User: The target is a DUF6894 domain-containing protein from Mesorhizobium, possibly just one domain of it, and the binder is a nanobody.

Target sequence: MTEADMPRYFFDSGDHQHLVEDNTGLECEGIEAARNAAVEGLTELAKDELKGPDGQQLIMDIRDESGRKVLRLRLSLVIEPLEVNAVSPTSNEDETRRRG

Starting nanobody: QVQLQESGGGLVQAGGSLRLSCTTSGFDRPGWIVSWFRQAPGEEREFVGAIGERSGRTYYADSVKGRFTISRDNAKNTFYLQMNSLKTEDTAVYYCAARYLFPGRSYSAEEFQYWGQGTQVTVSS

The predicted pose of the binder on its target:
């Protein structure tokens, strides 16, 4: 258990057009802990927010106490409709007779 | 910029009901949380409840559970605090506030960056 102050990290969050700046931050034991916190936060944001018809990209940038961006997380959901080009409901042809 | 403005405060008798409105602008992406706070004279701001701006998920302080309901109007970016069974101890200036959903944050007032000007609610006996 360390008695030293833990580093503080800042989690600017949003989408590719605009990030909301995190001005309070969170004390984390290091960059791996900050990354894990960001993954959890990004997942929570996605649970409620990735529901549009087009793919949506969420972004979280981790800054250290010096103000440097040290890691970026991106989360995308891509929704691809399956094309049904050749498959139509066939008339009820007997499938057991389709021995080829 | 995020902006918030409360309205609907006033004088009401104990046992009565009142609905507050919070008109918002500047929520240009998902992840915003809107909360109601209140402050009685000589006291610190007290959390009342919160709603996720897009999710609609609500949370309430124990002192108001079952009496207050937070809702939103999707078409107008307006959030409501419906206050029922009002008591004299509910007398306070009510504020709406907003913050973004950053990792590891609480509902304490210092976590909120954007505030309305407040609306007075007075509950008479």
């Amino acid at each position: 258990m360390t008695e030293a102050d833990m580093p503080r990290y800042f989690f600017d969050s949003g989408d590719h057009q605009h990030l909301v700046e995190d001005n309070t931050g969170l004390e984390c034991e290091g960059i791996e802990a900050a990354r894990n916190a960001a993954v959890e936060g990004l997942t929570e944001l996605a649970k409620d927010e990735l529901k549009g018809p087009d793919g949506q990209q969420l972004i979280m940038d981790i800054r250290d106490e010096s103000g440097r961006k040290v890691l970026r997380l991106r989360l995308s959901l891509v929704i691809e409709p399956l094309e049904v080009n050749a498959v139509s409901p066939t008339s009820n042809e007997d499938e057991t007779r389709r021995r080829g | 910029q995020v902006q918030l403005q409360e309205s609907g405060g006033g004088l009401v008798q104990a046992g009565g009901s009142l609905r507050l409105s919070c008109t918002t602008s500047g929520f240009d992406r998902p992840g915003w949380i809107v909360s109601w706070f209140r402050q009685a004279p000589g006291e610190e701001r007290e959390f009342v409840g919160a709603i996720g701006e897009r999710s609609g998920r609500t949370y309430y302080a124990d002192s108001v559970k079952g009496r207050f309901t937070i809702s939103r109007d999707n078409a107008k970016n307006t959030f409501y605090l419906q206050m029922n069974s009002l008591k004299t101890e509910d007398t306070a200036v009510y504020y709406c506030a907003a913050r973004y959903l950053f990792p590891g944050r609480s509902y304490s007032a210092e976590e909120f960056q954007y505030w309305g000007q407040g609306t007075q609610v007075t509950v008479s006996s």

What does the site look like?

Model: It combines a strand and loop region of the target, including F11, S13 and H18 through L26, with a helical face carrying A37, G41, L45, the acidic E44, D48 and E49, and the basic K47. Numbering is sequential along each chain, with no antibody scheme. Every structure and outcome here is computed, and none comes from measurement.

User: What happens with F102T/R105Y in the nanobody's CDR3?

Model: Binder F102 lies against target F11, S13, V20, E21 and D22, while binder R105 forms a salt bridge with target D22, hydrogen bonds to T24 and touches G25. Predicted binding is greatly reduced, so the start remains the incumbent, meaning the best design so far. The mutant cannot be placed reliably on the target. Losing either the ring or the charge pair could be costly, but their effects cannot be separated here.

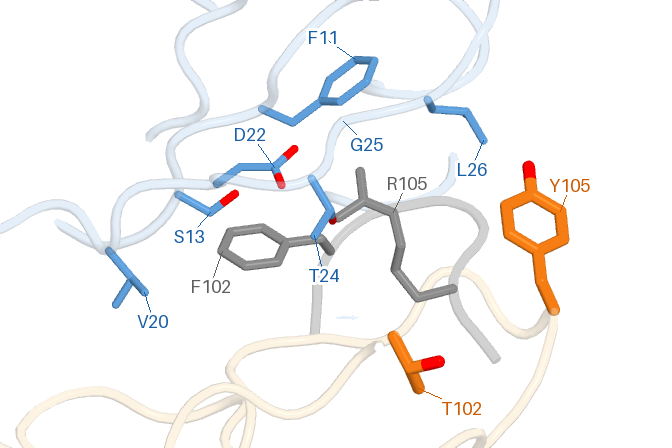
F102T/R105Y laid onto the earlier pose near target F11, V20 and D22, with old side chains gray, new ones orange and target residues blue. In every panel, a dashed line is a polar contact in that particular model; the text goes by what most predictions agree on, which may be fewer bonds.

User: And R54F/S55K in CDR2?

Model: Binder R54 only grazes target E49, and binder S55 rests against target D48. The calculation disfavors the pair. No dependable arrangement of the complex emerges, so contacts cannot explain the result. Offering a lysine near an acidic patch is evidently not enough in this combination.

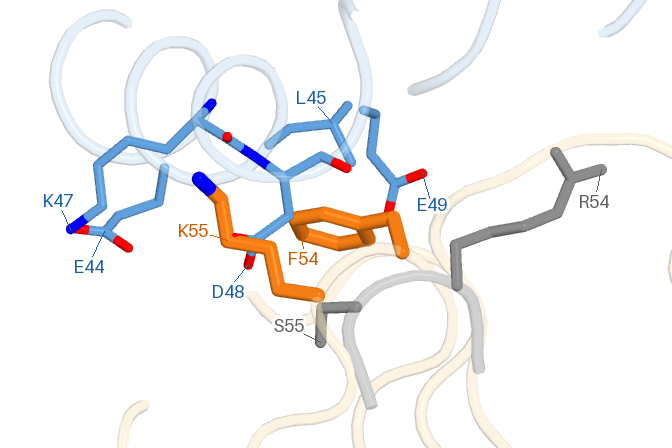
R54F/S55K superimposed on the earlier pose, beside target K47, D48 and E49.

User: What about P30N in CDR1?

Model: Binder P30 sits against target E49. Asparagine is predicted to diminish binding, and the start stays in place. The mutant's position on the target is uncertain. Replacing proline alters a loop's backbone preferences, and asparagine may favor a less suitable shape.

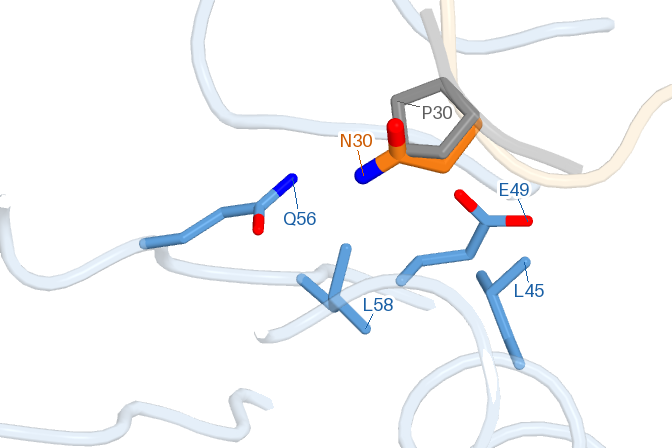
P30N overlaid on the earlier pose, with target L45, E49, Q56 and L58.

User: How does R29Q fare?

Model: Binder R29 contacts target G14, H18 and V20, hydrogen bonding to both the backbone and side chain of H18. Predicted binding is improved, and this mutant becomes the incumbent. Glutamine lies against target G14, H16 and V20, with hydrogen bonds to H16 and to the backbone of D15 and H18. A shorter, neutral amide that both donates and accepts hydrogen bonds probably suits this loop's exposed backbone.

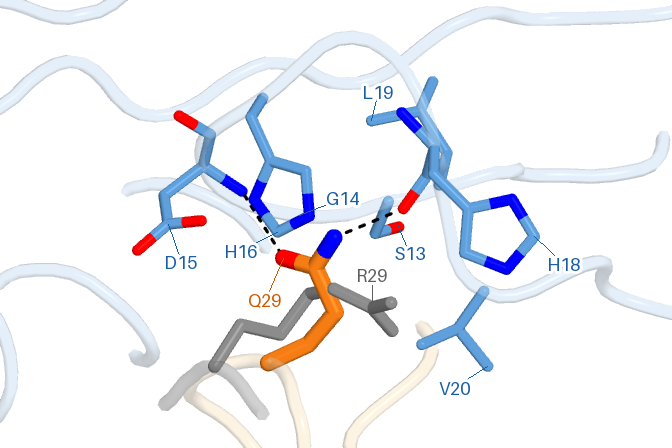
R29Q beside target G14, D15, H16, H18 and V20.

User: With that change in place, what does D28R/P30G do?

Model: Binder D28 makes only glancing contact with target H16 and H18, and binder P30 now touches target D15 and E49. The pair is predicted to stabilize the complex, so both changes carry forward. Arginine settles against target H18, while glycine just brushes L45 and E49. Binder Y100 gains contact with target G14, though binder Q29 loses its bond to the target D15 backbone. Trading a negative charge for a positive one near an acidic target may help, as may a freer loop, but neither change is assessed alone.

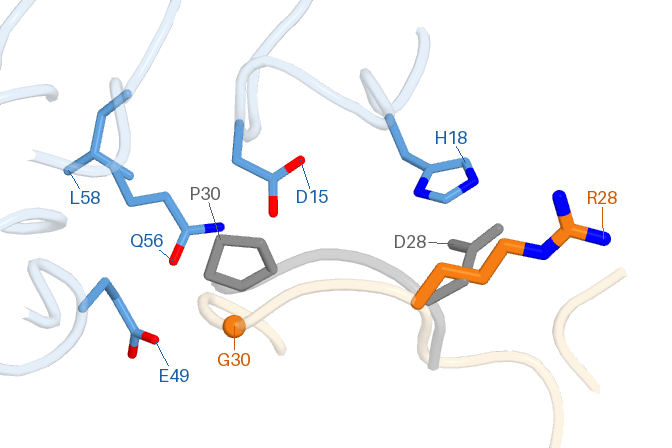
D28R/P30G with target D15, H18 and E49.

User: What about G52R in CDR2?

Model: Binder G52 has no persistent contact with the target. Arginine is predicted to boost binding and joins D28R/R29Q/P30G in the incumbent. It forms salt bridges with target E44 and D48 and hydrogen bonds to the E44 backbone. Those acids lie about one helical turn apart, so the likely benefit is a long, positive side chain reaching both from a position that previously offered nothing.

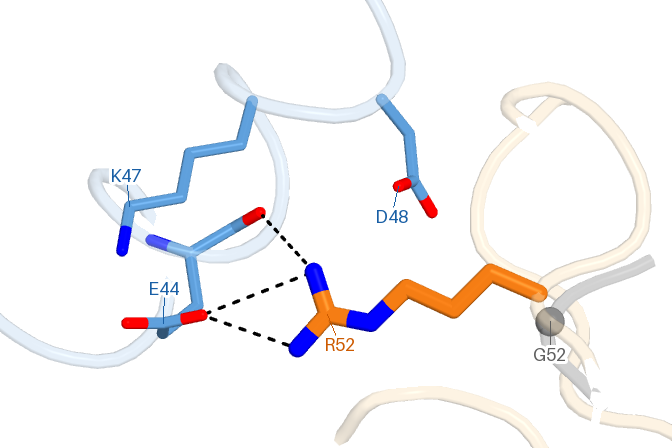
G52R with target E44, K47 and D48.

User: How does E111D in CDR3 compare?

Model: Binder E111 is at the fringe, scarcely reaching target T24. Predicted binding is essentially unchanged, and the change is not kept. The shorter aspartate has no lasting target contact, while binder R54 picks up contact with target E49. The glutamate presumably contributes little that shortening it could remove.

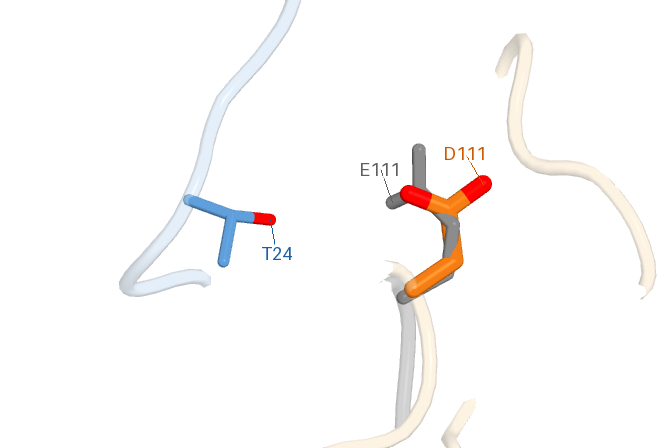
E111D shown with target T24.

User: And Q29F?

Model: In the incumbent, binder Q29 hydrogen bonds to the backbone of target H18 and leans on V20. Phenylalanine reduces predicted binding. The ring touches target D15 instead, and binder Y100 loses contact with target G14. A phenyl group cannot replace that hydrogen bond. Since glutamine also outranks arginine, which can make it, both polarity and fit seem to matter.

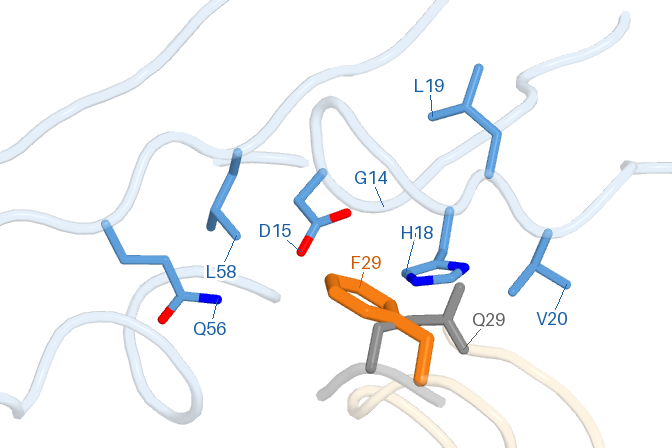
Q29F near target G14, D15, H18 and V20.

User: What does R57D in CDR2 do?

Model: Binder R57 sits close to another positive charge, target K47. Reversing its charge leaves predicted binding about the same, so the incumbent stands. Aspartate finds no stable partner. Elsewhere, binder Q113 gains contact with target N23 and a hydrogen bond to its backbone, while binder S55 loses its bond to target D48 and binder F102 its contact with target E21. The apparent repulsion may be weak, or these shifts may offset its removal.

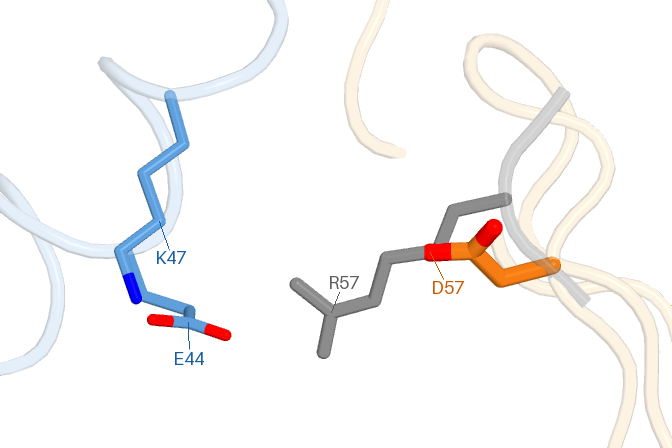
R57D with target E44 and K47.

User: What happens with G30R?

Model: Binder G30 lightly brushes target L45 and E49. Arginine here is predicted to destabilize the complex. It contacts target E49 and bonds to its backbone, and binder Q29 gains contact with target H18. However, binder R28 leaves target H18, binder R52 loses its bond to the target E44 backbone, and binder R54 loses a salt bridge with target E49. The bulky newcomer seems to make its contacts at its neighbors' expense.

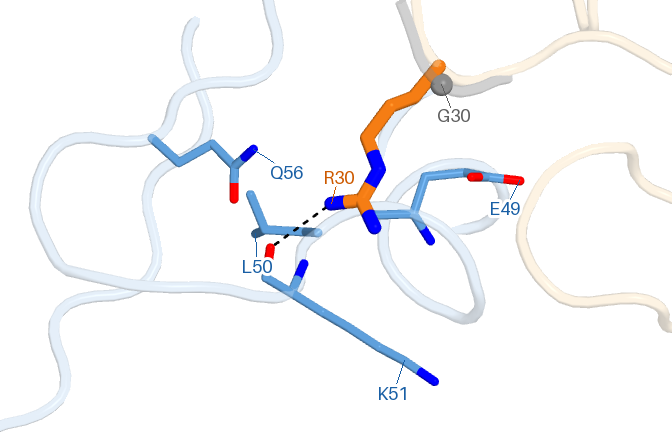
G30R alongside target E49, L50, K51 and Q56.

User: How about R57Q?

Model: This neutralizes binder R57, the positive neighbor of target K47. The calculation shows no clear preference, and arginine stays. Glutamine makes no consistent target contact; binder R52 gains some packing against target E44, while binder F102 loses touch with target E21. With positive, negative and neutral residues faring alike, charge at this position appears to matter little.

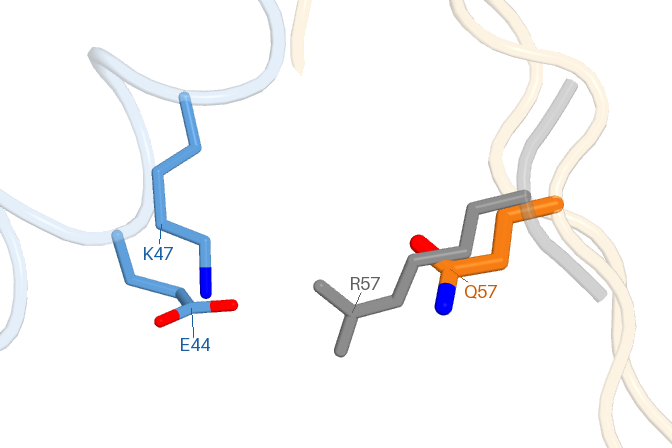
R57Q shown with target E44 and K47.

User: What is predicted for W32F in CDR1?

Model: Binder W32 rests on target V20. Predicted binding drops sharply with phenylalanine. The smaller ring no longer holds contact with the target, binder Q29 loses both its bond to target H18 and its contact with V20, and binder Y100 parts from target S13. Tryptophan's size probably lets it reach the valine while supporting nearby binder residues, so aromatic character alone seems insufficient.

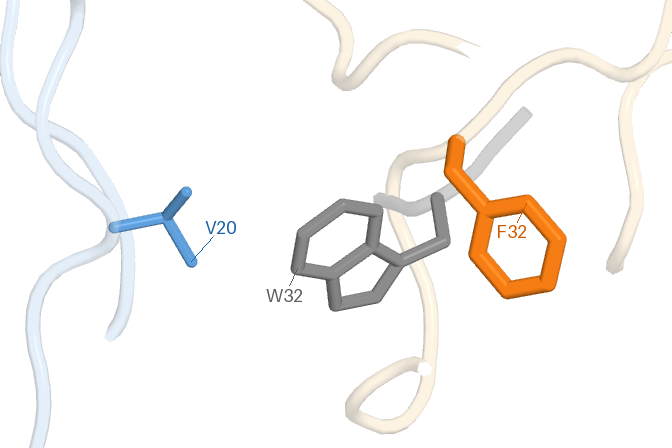
W32F with target V20.

User: And Q29T/F102H?

Model: Binder Q29 engages the target H18 backbone and V20, while binder F102 covers target F11, S13 and V20 through D22. This mutant is strongly disfavored by the calculation. It has no trustworthy placement from which to read contacts. Threonine may be too short and histidine too polar, but the blame cannot be divided.

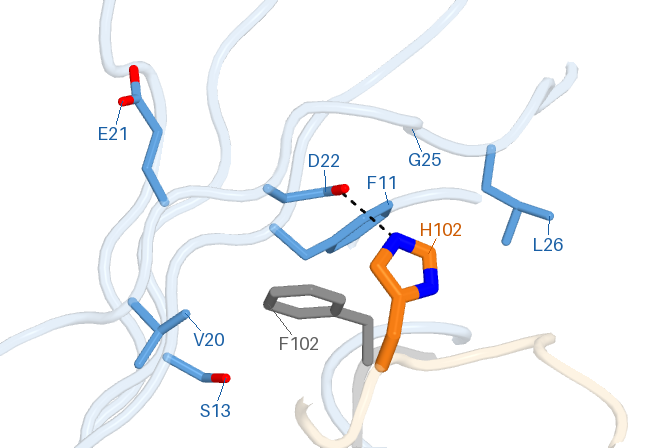
The F102H change of this mutant, near target F11, S13, V20 and D22.

User: What does R57G/L101W do?

Model: Binder R57 is near target K47, and binder L101, in CDR3, lies against target E44. Together the changes are predicted to diminish binding greatly. Glycine makes no regular contact, and tryptophan meets target L45 instead of E44. Binder R52 loses its salt bridge and backbone bond to target E44, and binder S55 its bond to target D48. The large ring may disturb the fit against the helix, although glycine could also loosen CDR2 in a way aspartate and glutamine do not.

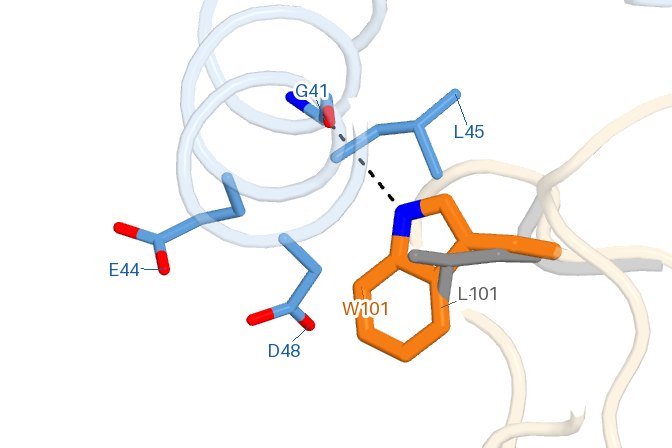
The L101W change of this mutant, beside target G41, E44, L45 and D48.

User: How does F102R/E110T fare?

Model: Binder F102 occupies the patch around target F11 and V20, whereas binder E110 only skims target T24. Predicted binding is much reduced. Arginine touches target D22 and T24, forming a salt bridge with D22, and threonine stays marginal. New hydrogen bonds join the binder L101 backbone to target S13 and binder Q113 to the target E21 backbone. Meanwhile binder Q29 and P103 lose target V20 and G41, respectively, and binder S55 loses its bond to target D48. The polar gains probably cannot repay the lost ring packing, though E110T may contribute.

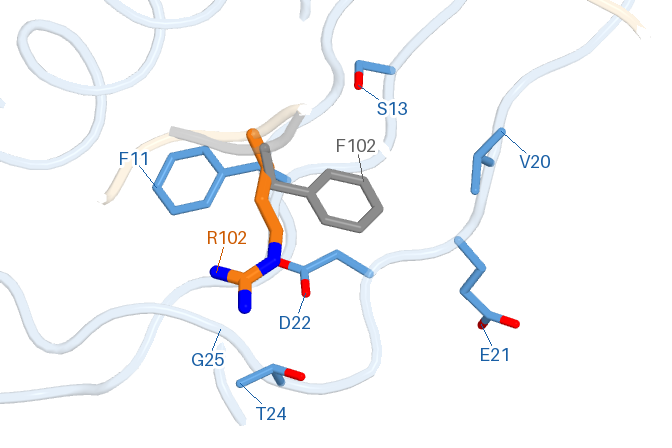
The F102R change of this mutant, with target F11, V20, D22 and T24.

User: What about Q29R/R52G?

Model: This restores the starting residues where binder Q29 meets target H18 and V20 and binder R52 pairs with target E44 and D48. It is predicted to destabilize the complex severely. No reliable geometry results, but glycine cannot form those salt bridges, and the outcome agrees with R29Q and G52R each being favored separately.

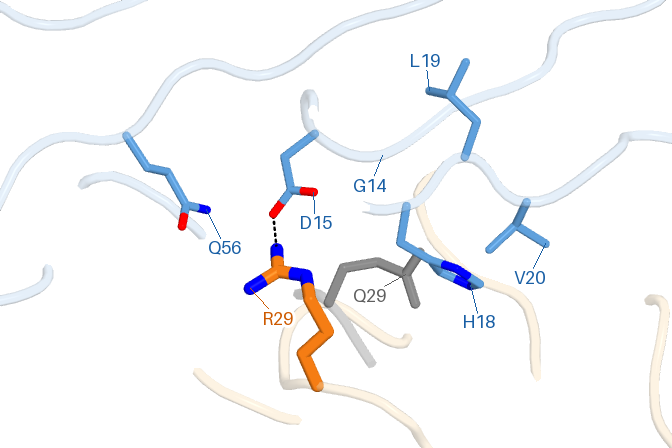
The Q29R change of this mutant, near target G14, D15, H18 and V20.

User: And L101R/F102H?

Model: Binder L101 touches target E44, and binder F102 sits on the patch around target F11 and V20. The calculation heavily disfavors this pair. How the mutant would sit is unresolved. Making adjacent hydrophobic residues polar plausibly undermines the center of the interface, though neither change is isolated.

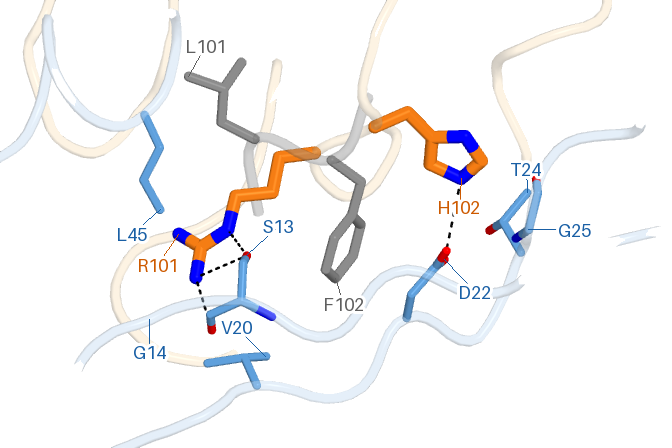
L101R/F102H with target S13, V20, D22 and L45.

User: What happens with R52P/F102Y?

Model: Binder R52 bridges target E44 and D48, and binder F102 contacts target F11, V20 and their neighbors. Predicted binding falls far below the incumbent's. The modelled arrangement is too uncertain to describe. Proline removes the charge and may distort CDR2, so this mutant cannot show whether tyrosine's added hydroxyl would be tolerated alone.

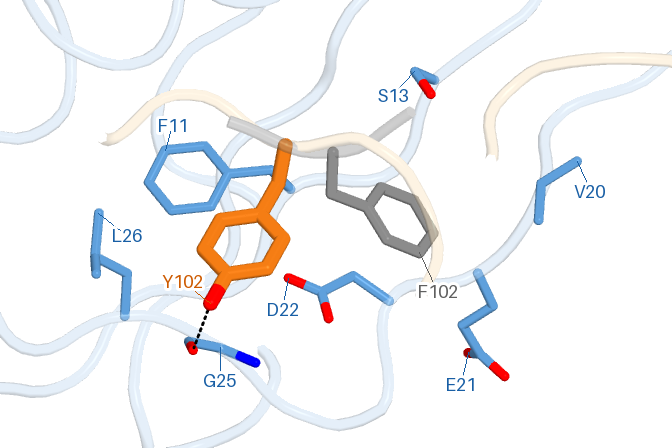
The F102Y change of this mutant, beside target F11, S13, V20 and D22.

User: What does F102K do?

Model: It replaces only the binder ring that lies on target F11, S13, V20, E21 and D22. A large loss of binding is predicted. Lysine touches target D22 and hydrogen bonds to T24 and the G25 backbone. Binder Q29, L101 and E111 gain interactions with target H18, S13 and T24, respectively, while binder R28, Q29 and P103 lose contact with target H18, V20 and G41. As a single change, this is the clearest sign that the patch prefers a hydrophobic ring to a flexible, charged chain.

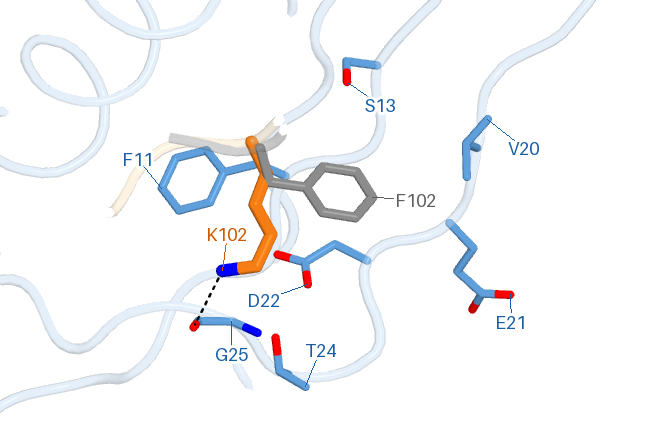
F102K with target F11, V20, D22, T24 and G25.

User: Which design comes out best overall?

Model: The incumbent carrying D28R/R29Q/P30G/G52R. Its predicted binding is greatly improved over the start, and its modelled interface is moderately confident.

Its sequence: QVQLQESGGGLVQAGGSLRLSCTTSGFRQGGWIVSWFRQAPGEEREFVGAIRERSGRTYYADSVKGRFTISRDNAKNTFYLQMNSLKTEDTAVYYCAARYLFPGRSYSAEEFQYWGQGTQVTVSS

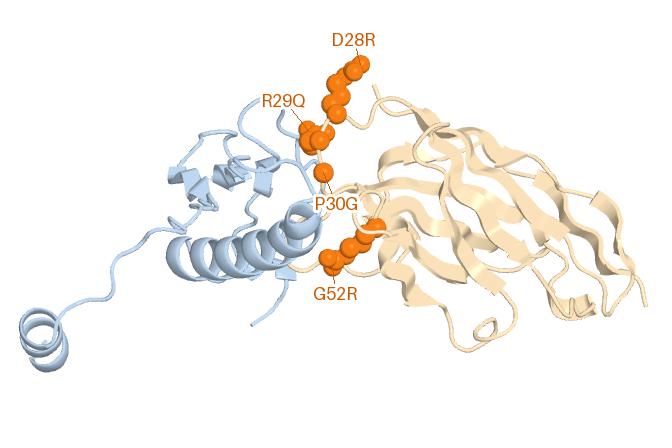
The whole final complex, with the target pale blue, the binder pale orange and side chains that differ from the start as orange spheres.

User: What does this target want from a binder?

Model: The predictions favor a hydrophobic center, with binder F102 over target F11 and V20 and a full-sized tryptophan at binder position 32 against target V20. Binder Y100, L101 and P103 surround that center, and binder R105 pairs with target D22, although none of these is changed alone. Around it, the calculation prefers glutamine at binder position 29 for the target H18 backbone, and arginine at binder position 52 for target E44 and D48. Binder R28 and G30 are favored as a pair, while binder positions 57 and 111 tolerate the single changes examined.

The predictions argue against putting a charge at binder position 102, shrinking the ring at 32, placing phenylalanine at 29, or using asparagine or arginine at 30. They also disfavor mutants that gain a hydrogen bond or salt bridge while giving up the central packing.